The target was a protein containing the N-terminal domain of a PadR transcription regulator, from Gemmatimonadota. The binding site spanned its strands and the neighbouring helices and loops, and the binder was an antibody Fv.

Target sequence: MGGTSYLGEFEHMVLAAVLRLGQQAYGSAIIREIQRETGRRVPSGSLSVTLDRLETKGHLRSRMGSPDPNRGGRPKRFVTVTEAGLQAIREARTAMLNLWSGLETRLDQS

Starting design: VH: EVQLVESGGGLVQPGRSLRLSCTASGFTLSLYYMDWVRQAPGKGLEWVAEIRKNAIIIHTEYAESVKGRFTISRDDSKSIVYLQMNSLRTEDTALYYCTRQKSVPIGDKFYDGMDVWGKGTTVTVSS VL: DIQMTQSPSSVSASVGDRVTITCRASQSVSSYLNWYQQKPGKAPKLLIYKASILHSGVPSRFSGSGSGTDFTLTISSLQPEDFASYFCQQSNFLKLTFGGGTKVEME

Predicted starting complex, target first:
Amino acid sequence: MGGTSYLGEFEHMVLAAVLRLGQQAYGSAIIREIQRETGRRVPSGSLSVTLDRLETKGHLRSRMGSPDPNRGGRPKRFVTVTEAGLQAIREARTAMLNLWSGLETRLDQS
Amino acid sequence: EVQLVESGGGLVQPGRSLRLSCTASGFTLSLYYMDWVRQAPGKGLEWVAEIRKNAIIIHTEYAESVKGRFTISRDDSKSIVYLQMNSLRTEDTALYYCTRQKSVPIGDKFYDGMDVWGKGTTVTVSS
Amino acid sequence: DIQMTQSPSSVSASVGDRVTITCRASQSVSSYLNWYQQKPGKAPKLLIYKASILHSGVPSRFSGSGSGTDFTLTISSLQPEDFASYFCQQSNFLKLTFGGGTKVEME
């Protein structure tokens, strides 16, 4: 009955980073963005698996960048958030903010 | 009826600018990726630019031959897609088509195809 | 940039003939390959997407096959309305590219 796909914590971080990067959302850029904004270290293998999972869920779609001679002709994988992915991150954000409601004051008093 | 109507073509001198408009009707523009494709007289099809949008972010991509000179944009409230063409060259002479991308989800992927085309608007760049 | 090479550049055929057109990509485009038909003086029309799926309203005499770098469009029994130019187009990459086109003309 739930009907919605739940985002794992790292999936949420990846979708948010892709949205922040816009047209520049490719592997190493996503890693740098997450590390810069959260301090969380991101192994490239973990990102690749998560991008595949998010695309399988219909939250991302990808296209390849131009072949790059500096990478032996291997193109970068660019990703964009779909409308379903955008809805999923909105729901996840709302749920998290509801859990935080009223908690900030209690944390400050401890 | 789904329809795309291009306008704004004409005869211009090299180095000048021209803005093409594509008016969409019969569908919600904001749900679709939109492209410009051109065809020089007697030649094949050449993709020019694409504009993709979700509710937050607009993505654009350009053919290398026009990058830095052309700008694609959209006004979803007016159902119009634009192509601003600056620093025009004689090799930009072509019939310019506005196209709509249909995205079809199959399995775990999306497959795009240009399912609606306008009749095009002619741009002639000549001294 | 991905080059799409079509062959032949033109073919002369008669009504009822089987016509085969090929498209080769300089790098794999997976199954992100479309075919378009363009009649003289008209805008192109989508025929096939995902290499082999007929667009709505396209007659079953049209078929597509292939994946990766090599693709084929086949017209099993050419009809008078099929004399036109045909273009392949890849959408695996950010920058889309069309093949050079194949003109199918009456013998």

All structures and binding outcomes here were computed, and none was tested experimentally. The prefixes H: and L: mark the binder's heavy and light chains, each numbered sequentially, and unprefixed residues belong to the target. Each design was built on the best one so far, the incumbent, and compared with it.

In the starting model, two target arginines drew many of the contacts. H:Asp112 formed salt bridges with both Arg61 and Arg63, H:Glu50 paired with Arg63, and H:Tyr33, H:Ser103 and H:Phe110 surrounded Arg61. CDR-L3 hydrogen-bonded to the backbone of Met64, while CDR-H2 reached Leu19, Gln23 and Leu86.

Binding was first evaluated for H:lysine 53 to tyrosine, H:histidine 59 to glutamine and L:phenylalanine 93 to leucine, which together were predicted to hurt it badly. H:His59 had rested against Gly22, Gln23 and Thr80, and L:Phe93 against Met64 and Pro75, while H:Lys53 had no consistent partner. The variant could not be placed reliably on the target. Losing two contacting rings was a plausible cause, though no change was isolated.

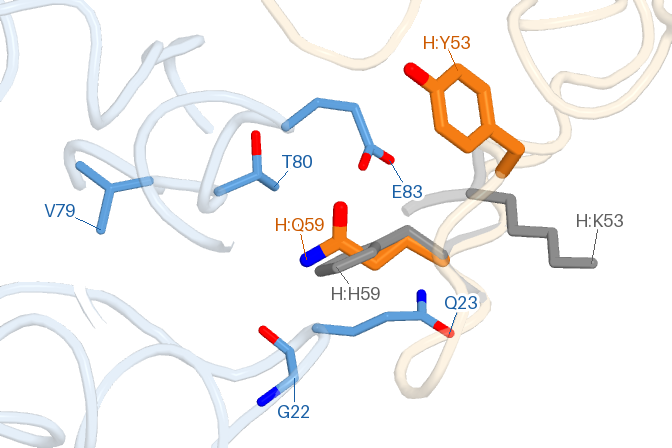
H:lysine 53 to tyrosine and H:histidine 59 to glutamine are overlaid on the incumbent's pose near Gly22, Gln23 and Thr80, with old side chains gray, new ones orange and target residues blue. Each close-up shows one of several predicted models, with close polar atoms joined by dashes; the text follows the consensus of the predictions, so the two can differ.

With H:arginine 52 to isoleucine and H:lysine 109 to threonine, predicted binding came out far weaker than for the incumbent. H:Arg52 had sat near the like charge of Arg63, and H:Lys109 had formed a salt bridge with Glu55. No dependable complex emerged, so any relief from repulsion was apparently outweighed.

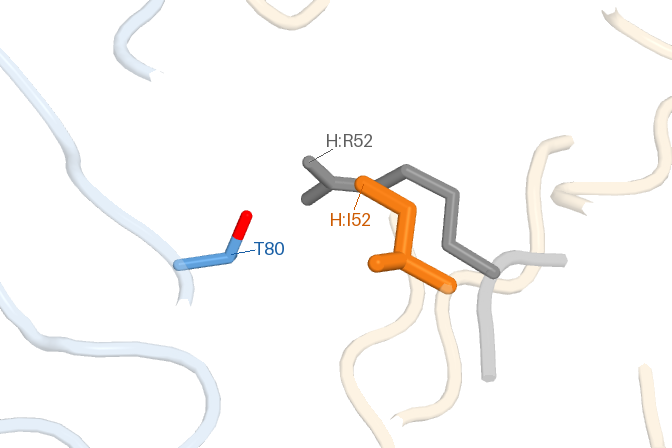
H:arginine 52 to isoleucine is shown with Thr80.

In the presence of H:aspartate 112 to glutamine and L:phenylalanine 93 to asparagine, modelled binding appeared greatly diminished. The new contacts could not be established, but neutral glutamine could not have kept the salt bridges to Arg61 and Arg63. Asparagine also offered little nonpolar surface for Met64 and Pro75, and either loss might have mattered.

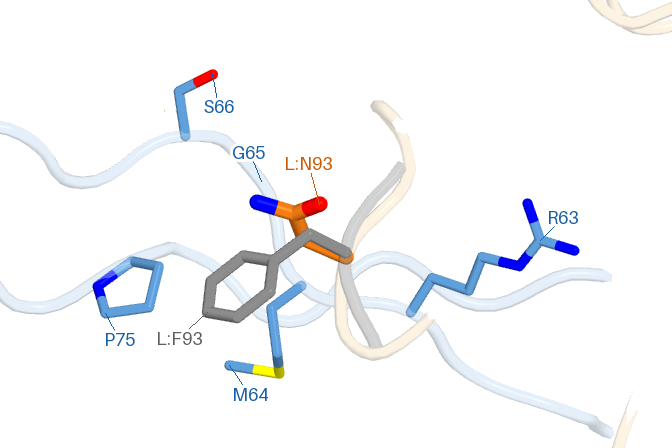
L:phenylalanine 93 to asparagine is overlaid on the incumbent's pose beside Met64 and Pro75.

Summed up briefly, the prediction for L:leucine 94 to isoleucine was much worse. The leucine had lain against Arg63 and Phe78 while its backbone hydrogen-bonded to that of Met64. This change alone left the binding geometry uncertain. Since the two residues match in size and hydrophobicity, moving the branch closer to the backbone was the likely difficulty.

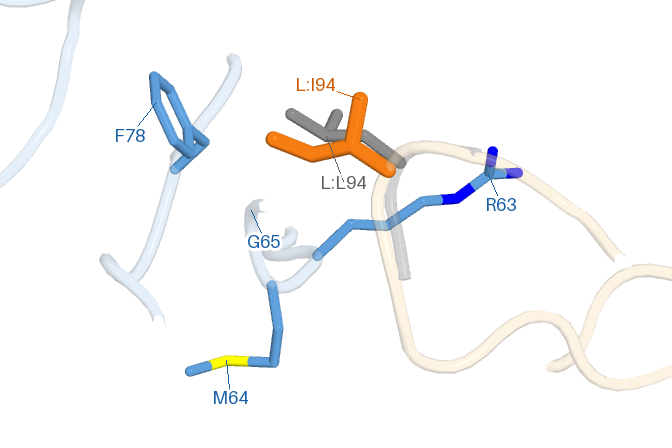
L:leucine 94 to isoleucine is overlaid on the incumbent's pose among Arg63, Met64 and Phe78.

Set against the incumbent, the design with H:glutamate 50 to arginine, H:aspartate 108 to tyrosine and H:aspartate 112 to glutamate was predicted to bind far more weakly. It altered both acids that had paired with the target arginines, as well as a contact with Thr56, and gave no trustworthy arrangement. Reversing the charge beside Arg63 was the most obvious suspect.

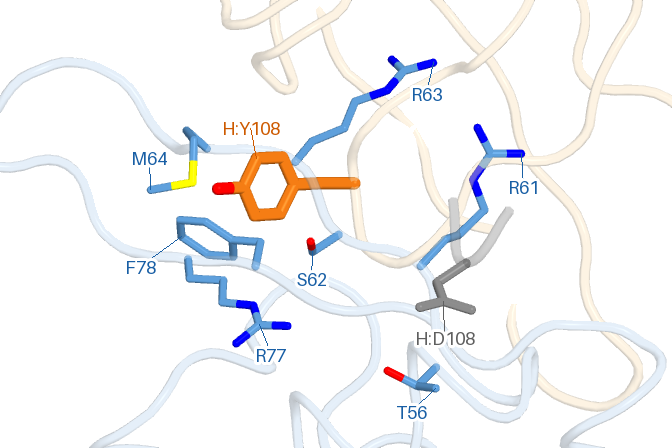
H:aspartate 108 to tyrosine is overlaid on the incumbent's pose with Thr56, Arg61 and Arg63.

For predicted binding, the combination of H:arginine 52 to lysine, H:aspartate 108 to glycine and L:asparagine 92 to tyrosine was beneficial, and it became the incumbent. H:Lys52 remained near Arg63, and H:Gly108 only grazed Glu55 and Thr56, whereas the aspartate had leaned on Thr56. L:Tyr92 kept the backbone bond to Met64 and added packing against it. Elsewhere, H:Phe110 gained contact with Gly58, while L:Ile2 lost Pro67 and L:Phe93 lost Pro75. Removing an acid near Glu55 may have helped, but this design could not apportion the credit.

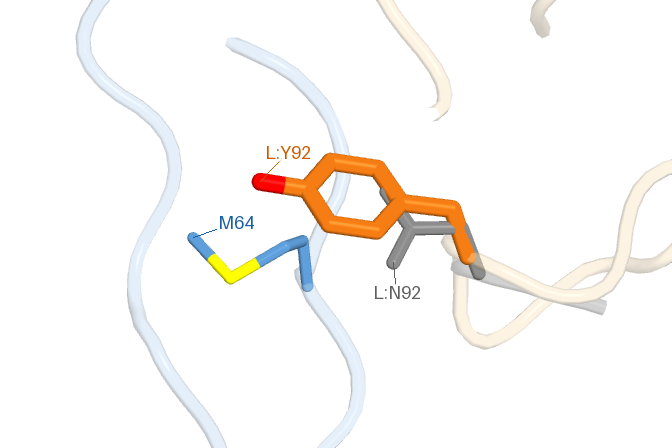
L:asparagine 92 to tyrosine is shown beside Met64.

Binding was next evaluated for H:isoleucine 56 to valine, H:glycine 108 to asparagine and L:leucine 94 to tyrosine, which hurt it severely in the prediction. H:Ile56 had contacted Leu86, and L:Leu94 had fitted against Arg63, Gly65 and Phe78. A tyrosine ring may have fitted that space poorly, but without a credible model of the complex, the heavy-chain changes could not be cleared.

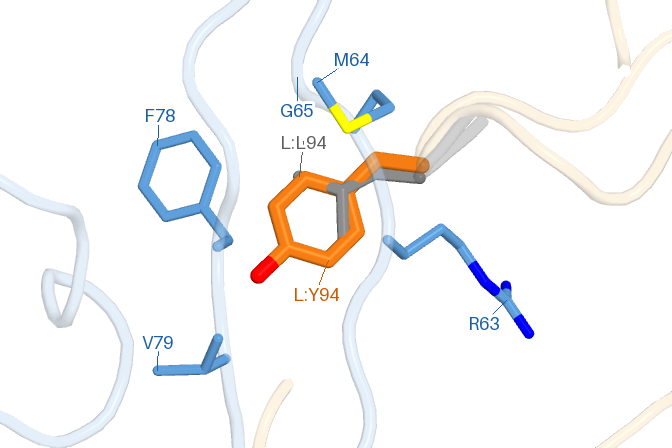
L:leucine 94 to tyrosine is shown with Arg63, Gly65 and Phe78.

With L:tyrosine 92 to asparagine, computed binding came out stronger than for the incumbent, and this reversion was kept alongside H:Lys52 and H:Gly108. The backbone bond to Met64 survived, but the tyrosine's packing disappeared, as did the salt bridge from H:Lys109 to Glu55. The contacts therefore did not explain the gain. The result did suggest that the earlier improvement had come from one or both heavy-chain changes.

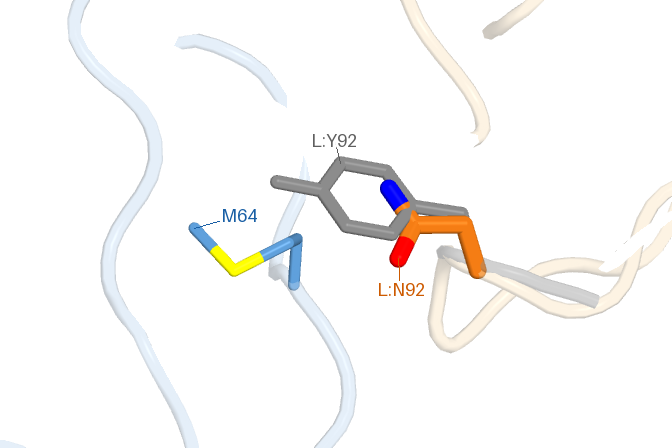
L:tyrosine 92 to asparagine is shown beside Met64.

In the presence of L:leucine 96 to glutamate, predicted binding appeared diminished. The leucine had only brushed Arg63, whereas the glutamate formed a salt bridge with it, and H:Lys109 regained its bridge to Glu55. The cost of stripping water from another carboxylate may have exceeded the benefit, since Arg63 already had acidic partners.

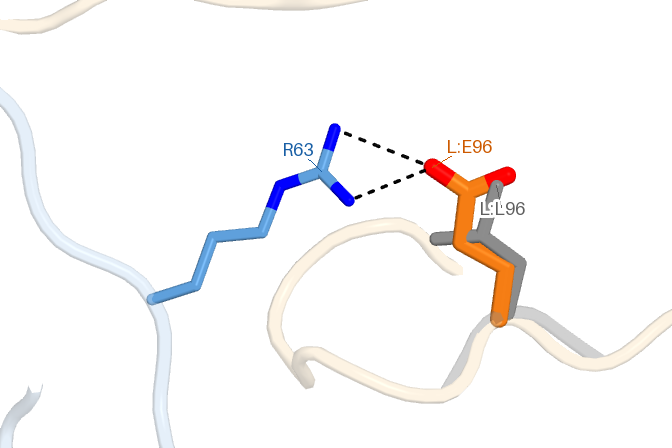
L:leucine 96 to glutamate is shown beside Arg63.

In short, the computed verdict on H:isoleucine 56 to leucine with L:leucine 94 to phenylalanine was far worse. The old side chains had met Leu86 and the Arg63 and Phe78 pair respectively, and the variant found no well-defined position. Given the earlier sensitivity of L:Leu94, the bulky ring seemed the likelier cause.

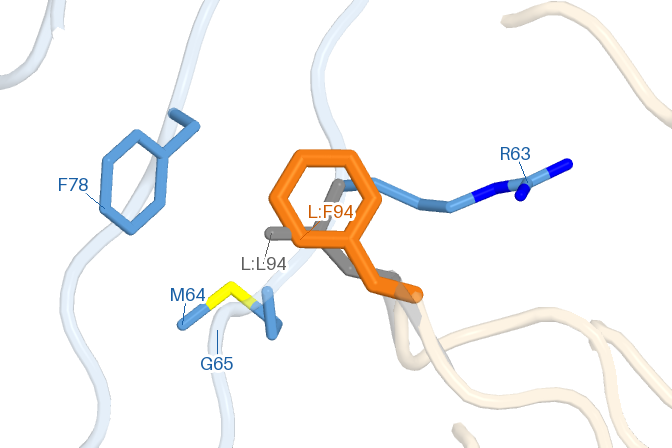
L:leucine 94 to phenylalanine is shown with Arg63, Met64 and Phe78.

Compared with the incumbent, the design with H:glycine 108 to arginine was expected to bind much more weakly. Glycine had scarcely reached Glu55 and Thr56, while arginine settled against Thr56 without forming a salt bridge to Glu55. The added contact did not account for the decline. CDR-H3 may have needed the small size or backbone freedom of glycine here.

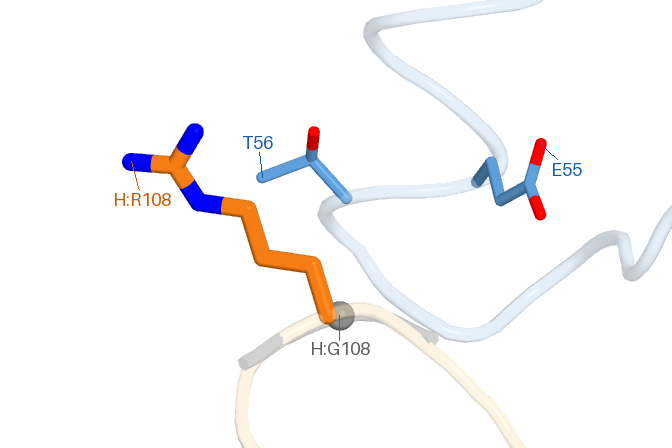
H:glycine 108 to arginine is shown beside Glu55 and Thr56.

For modelled binding, combining H:isoleucine 58 to serine, H:glycine 108 to lysine and L:leucine 94 to tryptophan was very harmful. H:Ile58 had made only a glancing contact with Gln23, and the variant's own contacts were unresolved. The other changes repeated two probable liabilities, a long cation near Thr56 and a large ring where leucine had met Arg63 and Phe78.

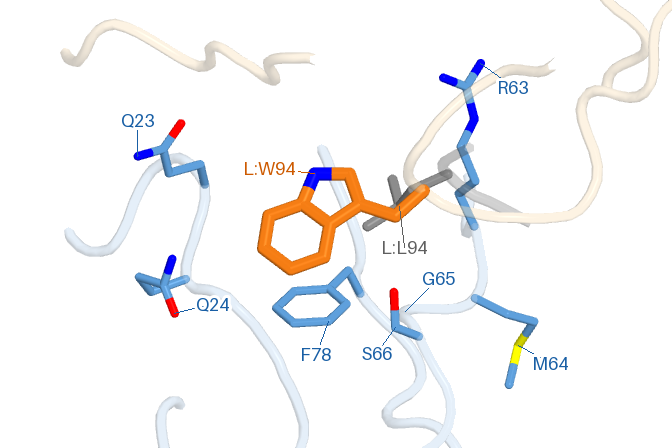
L:leucine 94 to tryptophan is shown with Arg63, Met64 and Phe78.

Binding was then evaluated for L:leucine 94 to isoleucine with L:leucine 96 to isoleucine, which was predicted to hurt it. This time L:Ile94 could be placed, keeping the Arg63 and Phe78 contacts and the backbone bond while also lying against Met64. L:Ile96 lost the faint contact with Arg63, and H:Glu61 gained a hydrogen bond to Gln23. These contacts gave no clear reason for the decline, although a poorer fit of the branched side chains was possible.

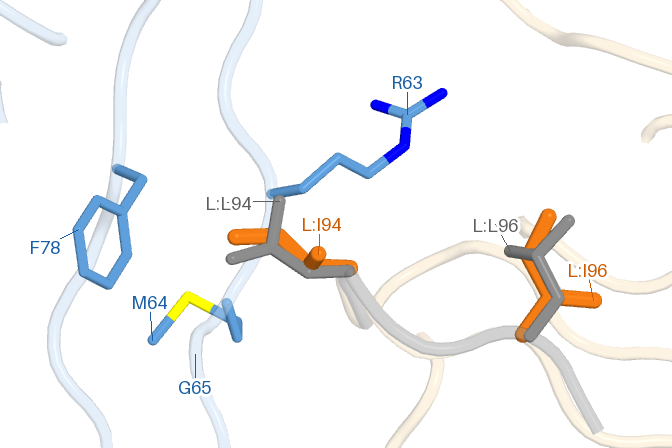
L:leucine 94 to isoleucine and L:leucine 96 to isoleucine are shown with Arg63, Met64 and Phe78.

With H:serine 103 to asparagine, L:phenylalanine 93 to isoleucine and L:leucine 94 to threonine, predicted binding fell far below the incumbent's. The serine had hydrogen-bonded to Arg61, and the light-chain pair had covered Met64, Arg63 and Phe78. No convincing bound structure resulted, perhaps because two smaller, beta-branched residues could not reproduce that cover.

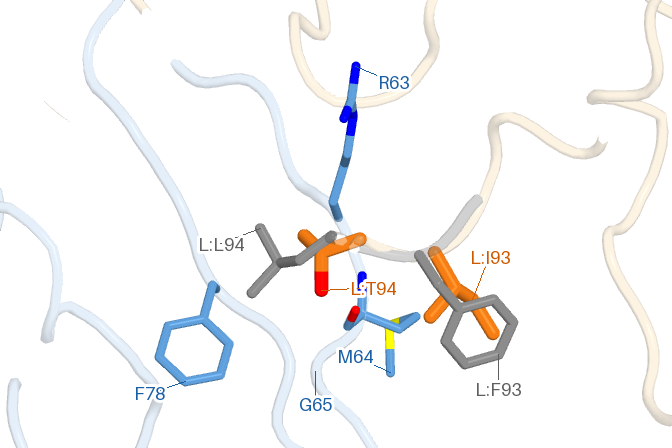
L:leucine 94 to threonine and L:phenylalanine 93 to isoleucine are overlaid on the incumbent's pose near Arg63, Met64 and Phe78.

In the presence of H:histidine 59 to phenylalanine, H:glycine 108 to lysine and L:leucine 94 to tyrosine, computed binding appeared sharply diminished. Phenylalanine lacked the polar ring nitrogens that histidine had presented near Gly22, Gln23 and Thr80. Its effect could not be judged, however, because the placement was unreliable and two sensitive positions had also changed.

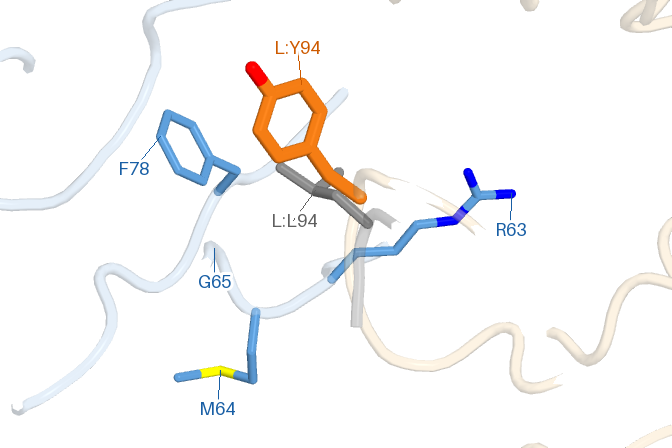
L:leucine 94 to tyrosine is shown with Arg63, Met64 and Phe78.

Put simply, H:phenylalanine 110 to asparagine with L:leucine 94 to histidine was predicted to be much worse. The phenylalanine had lain against Arg61 and Thr82, and the leucine against Arg63 and Phe78. Each arginine thus stood to lose a nonpolar neighbour, which may explain why the model did not settle on a binding mode.

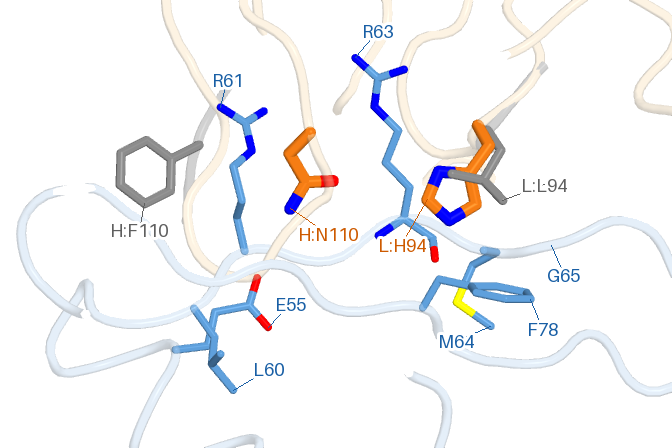
L:leucine 94 to histidine and H:phenylalanine 110 to asparagine are overlaid on the incumbent's pose with Arg61, Arg63 and Phe78.

Against the incumbent, the design with H:isoleucine 56 to leucine and H:isoleucine 57 to threonine was predicted to bind more tightly, and both changes were kept. Previously H:Ile56 had contacted Leu86 and H:Ile57 had contacted Leu19. Now H:Leu56 reached both, leaving H:Thr57 just skimming Gly22. H:Asn54 also gained packing with Thr80, H:Ala55 with Leu86 and H:Lys109 with Glu55. One leucine spanning both helical residues may have seated CDR-H2 better, though neither change was tried alone.

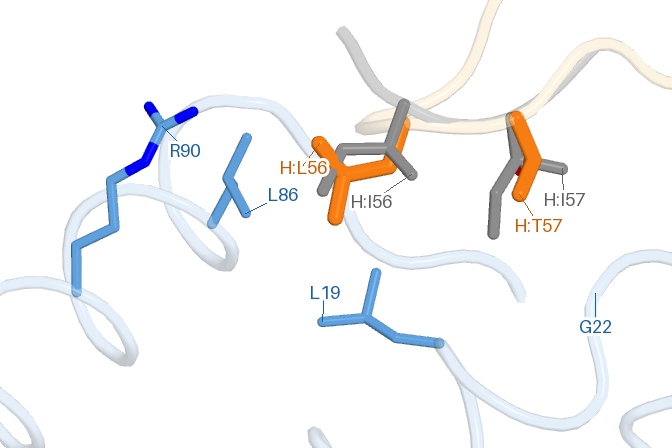
H:isoleucine 56 to leucine and H:isoleucine 57 to threonine are shown with Leu19, Gly22 and Leu86.

That design was the best overall, with predicted binding far better than the start's and an interface modelled with moderate confidence. It carried H:Lys52, H:Leu56, H:Thr57 and H:Gly108 with the original light chain.

Final design: VH: EVQLVESGGGLVQPGRSLRLSCTASGFTLSLYYMDWVRQAPGKGLEWVAEIKKNALTIHTEYAESVKGRFTISRDDSKSIVYLQMNSLRTEDTALYYCTRQKSVPIGGKFYDGMDVWGKGTTVTVSS VL: DIQMTQSPSSVSASVGDRVTITCRASQSVSSYLNWYQQKPGKAPKLLIYKASILHSGVPSRFSGSGSGTDFTLTISSLQPEDFASYFCQQSNFLKLTFGGGTKVEME

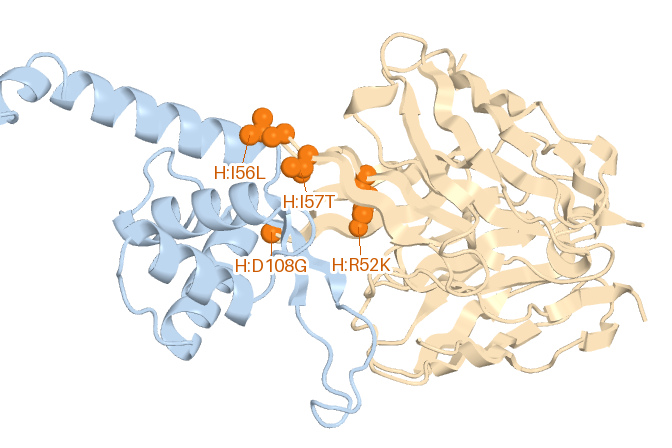
The final complex is shown with the target pale blue, the binder pale orange and the side chains that differ from the start as orange spheres.

Taken together, the predictions favored meeting Arg61 and Arg63 with both charge and nonpolar cover. That meant acids at H:Glu50 and H:Asp112, aromatic rings at H:Tyr33 and H:Phe110, and a small hydrogen-bonding side chain at H:Ser103, although the support came from modelled contacts and combined changes. Around Met64 they favored backbone hydrogen bonds from L:Asn92 and L:Leu94, with L:Phe93 covering Met64 and Pro75. Leucine was the preferred shape against Arg63 and Phe78, as every design that replaced L:Leu94 fared worse.

Toward the edges, the predictions favored hydrophobic H:Leu56 across Leu19 and Leu86 with H:Thr57 beside it, the polar ring of H:His59 at Gln23, and H:Gly108 next to H:Lys109, whose salt bridge to Glu55 came and went. They argued against disturbing the acids at the arginine pair, replacing H:Gly108 with a long cation, putting tyrosine in place of L:Asn92, or exchanging L:Leu96 for another acid, even where the change added a contact.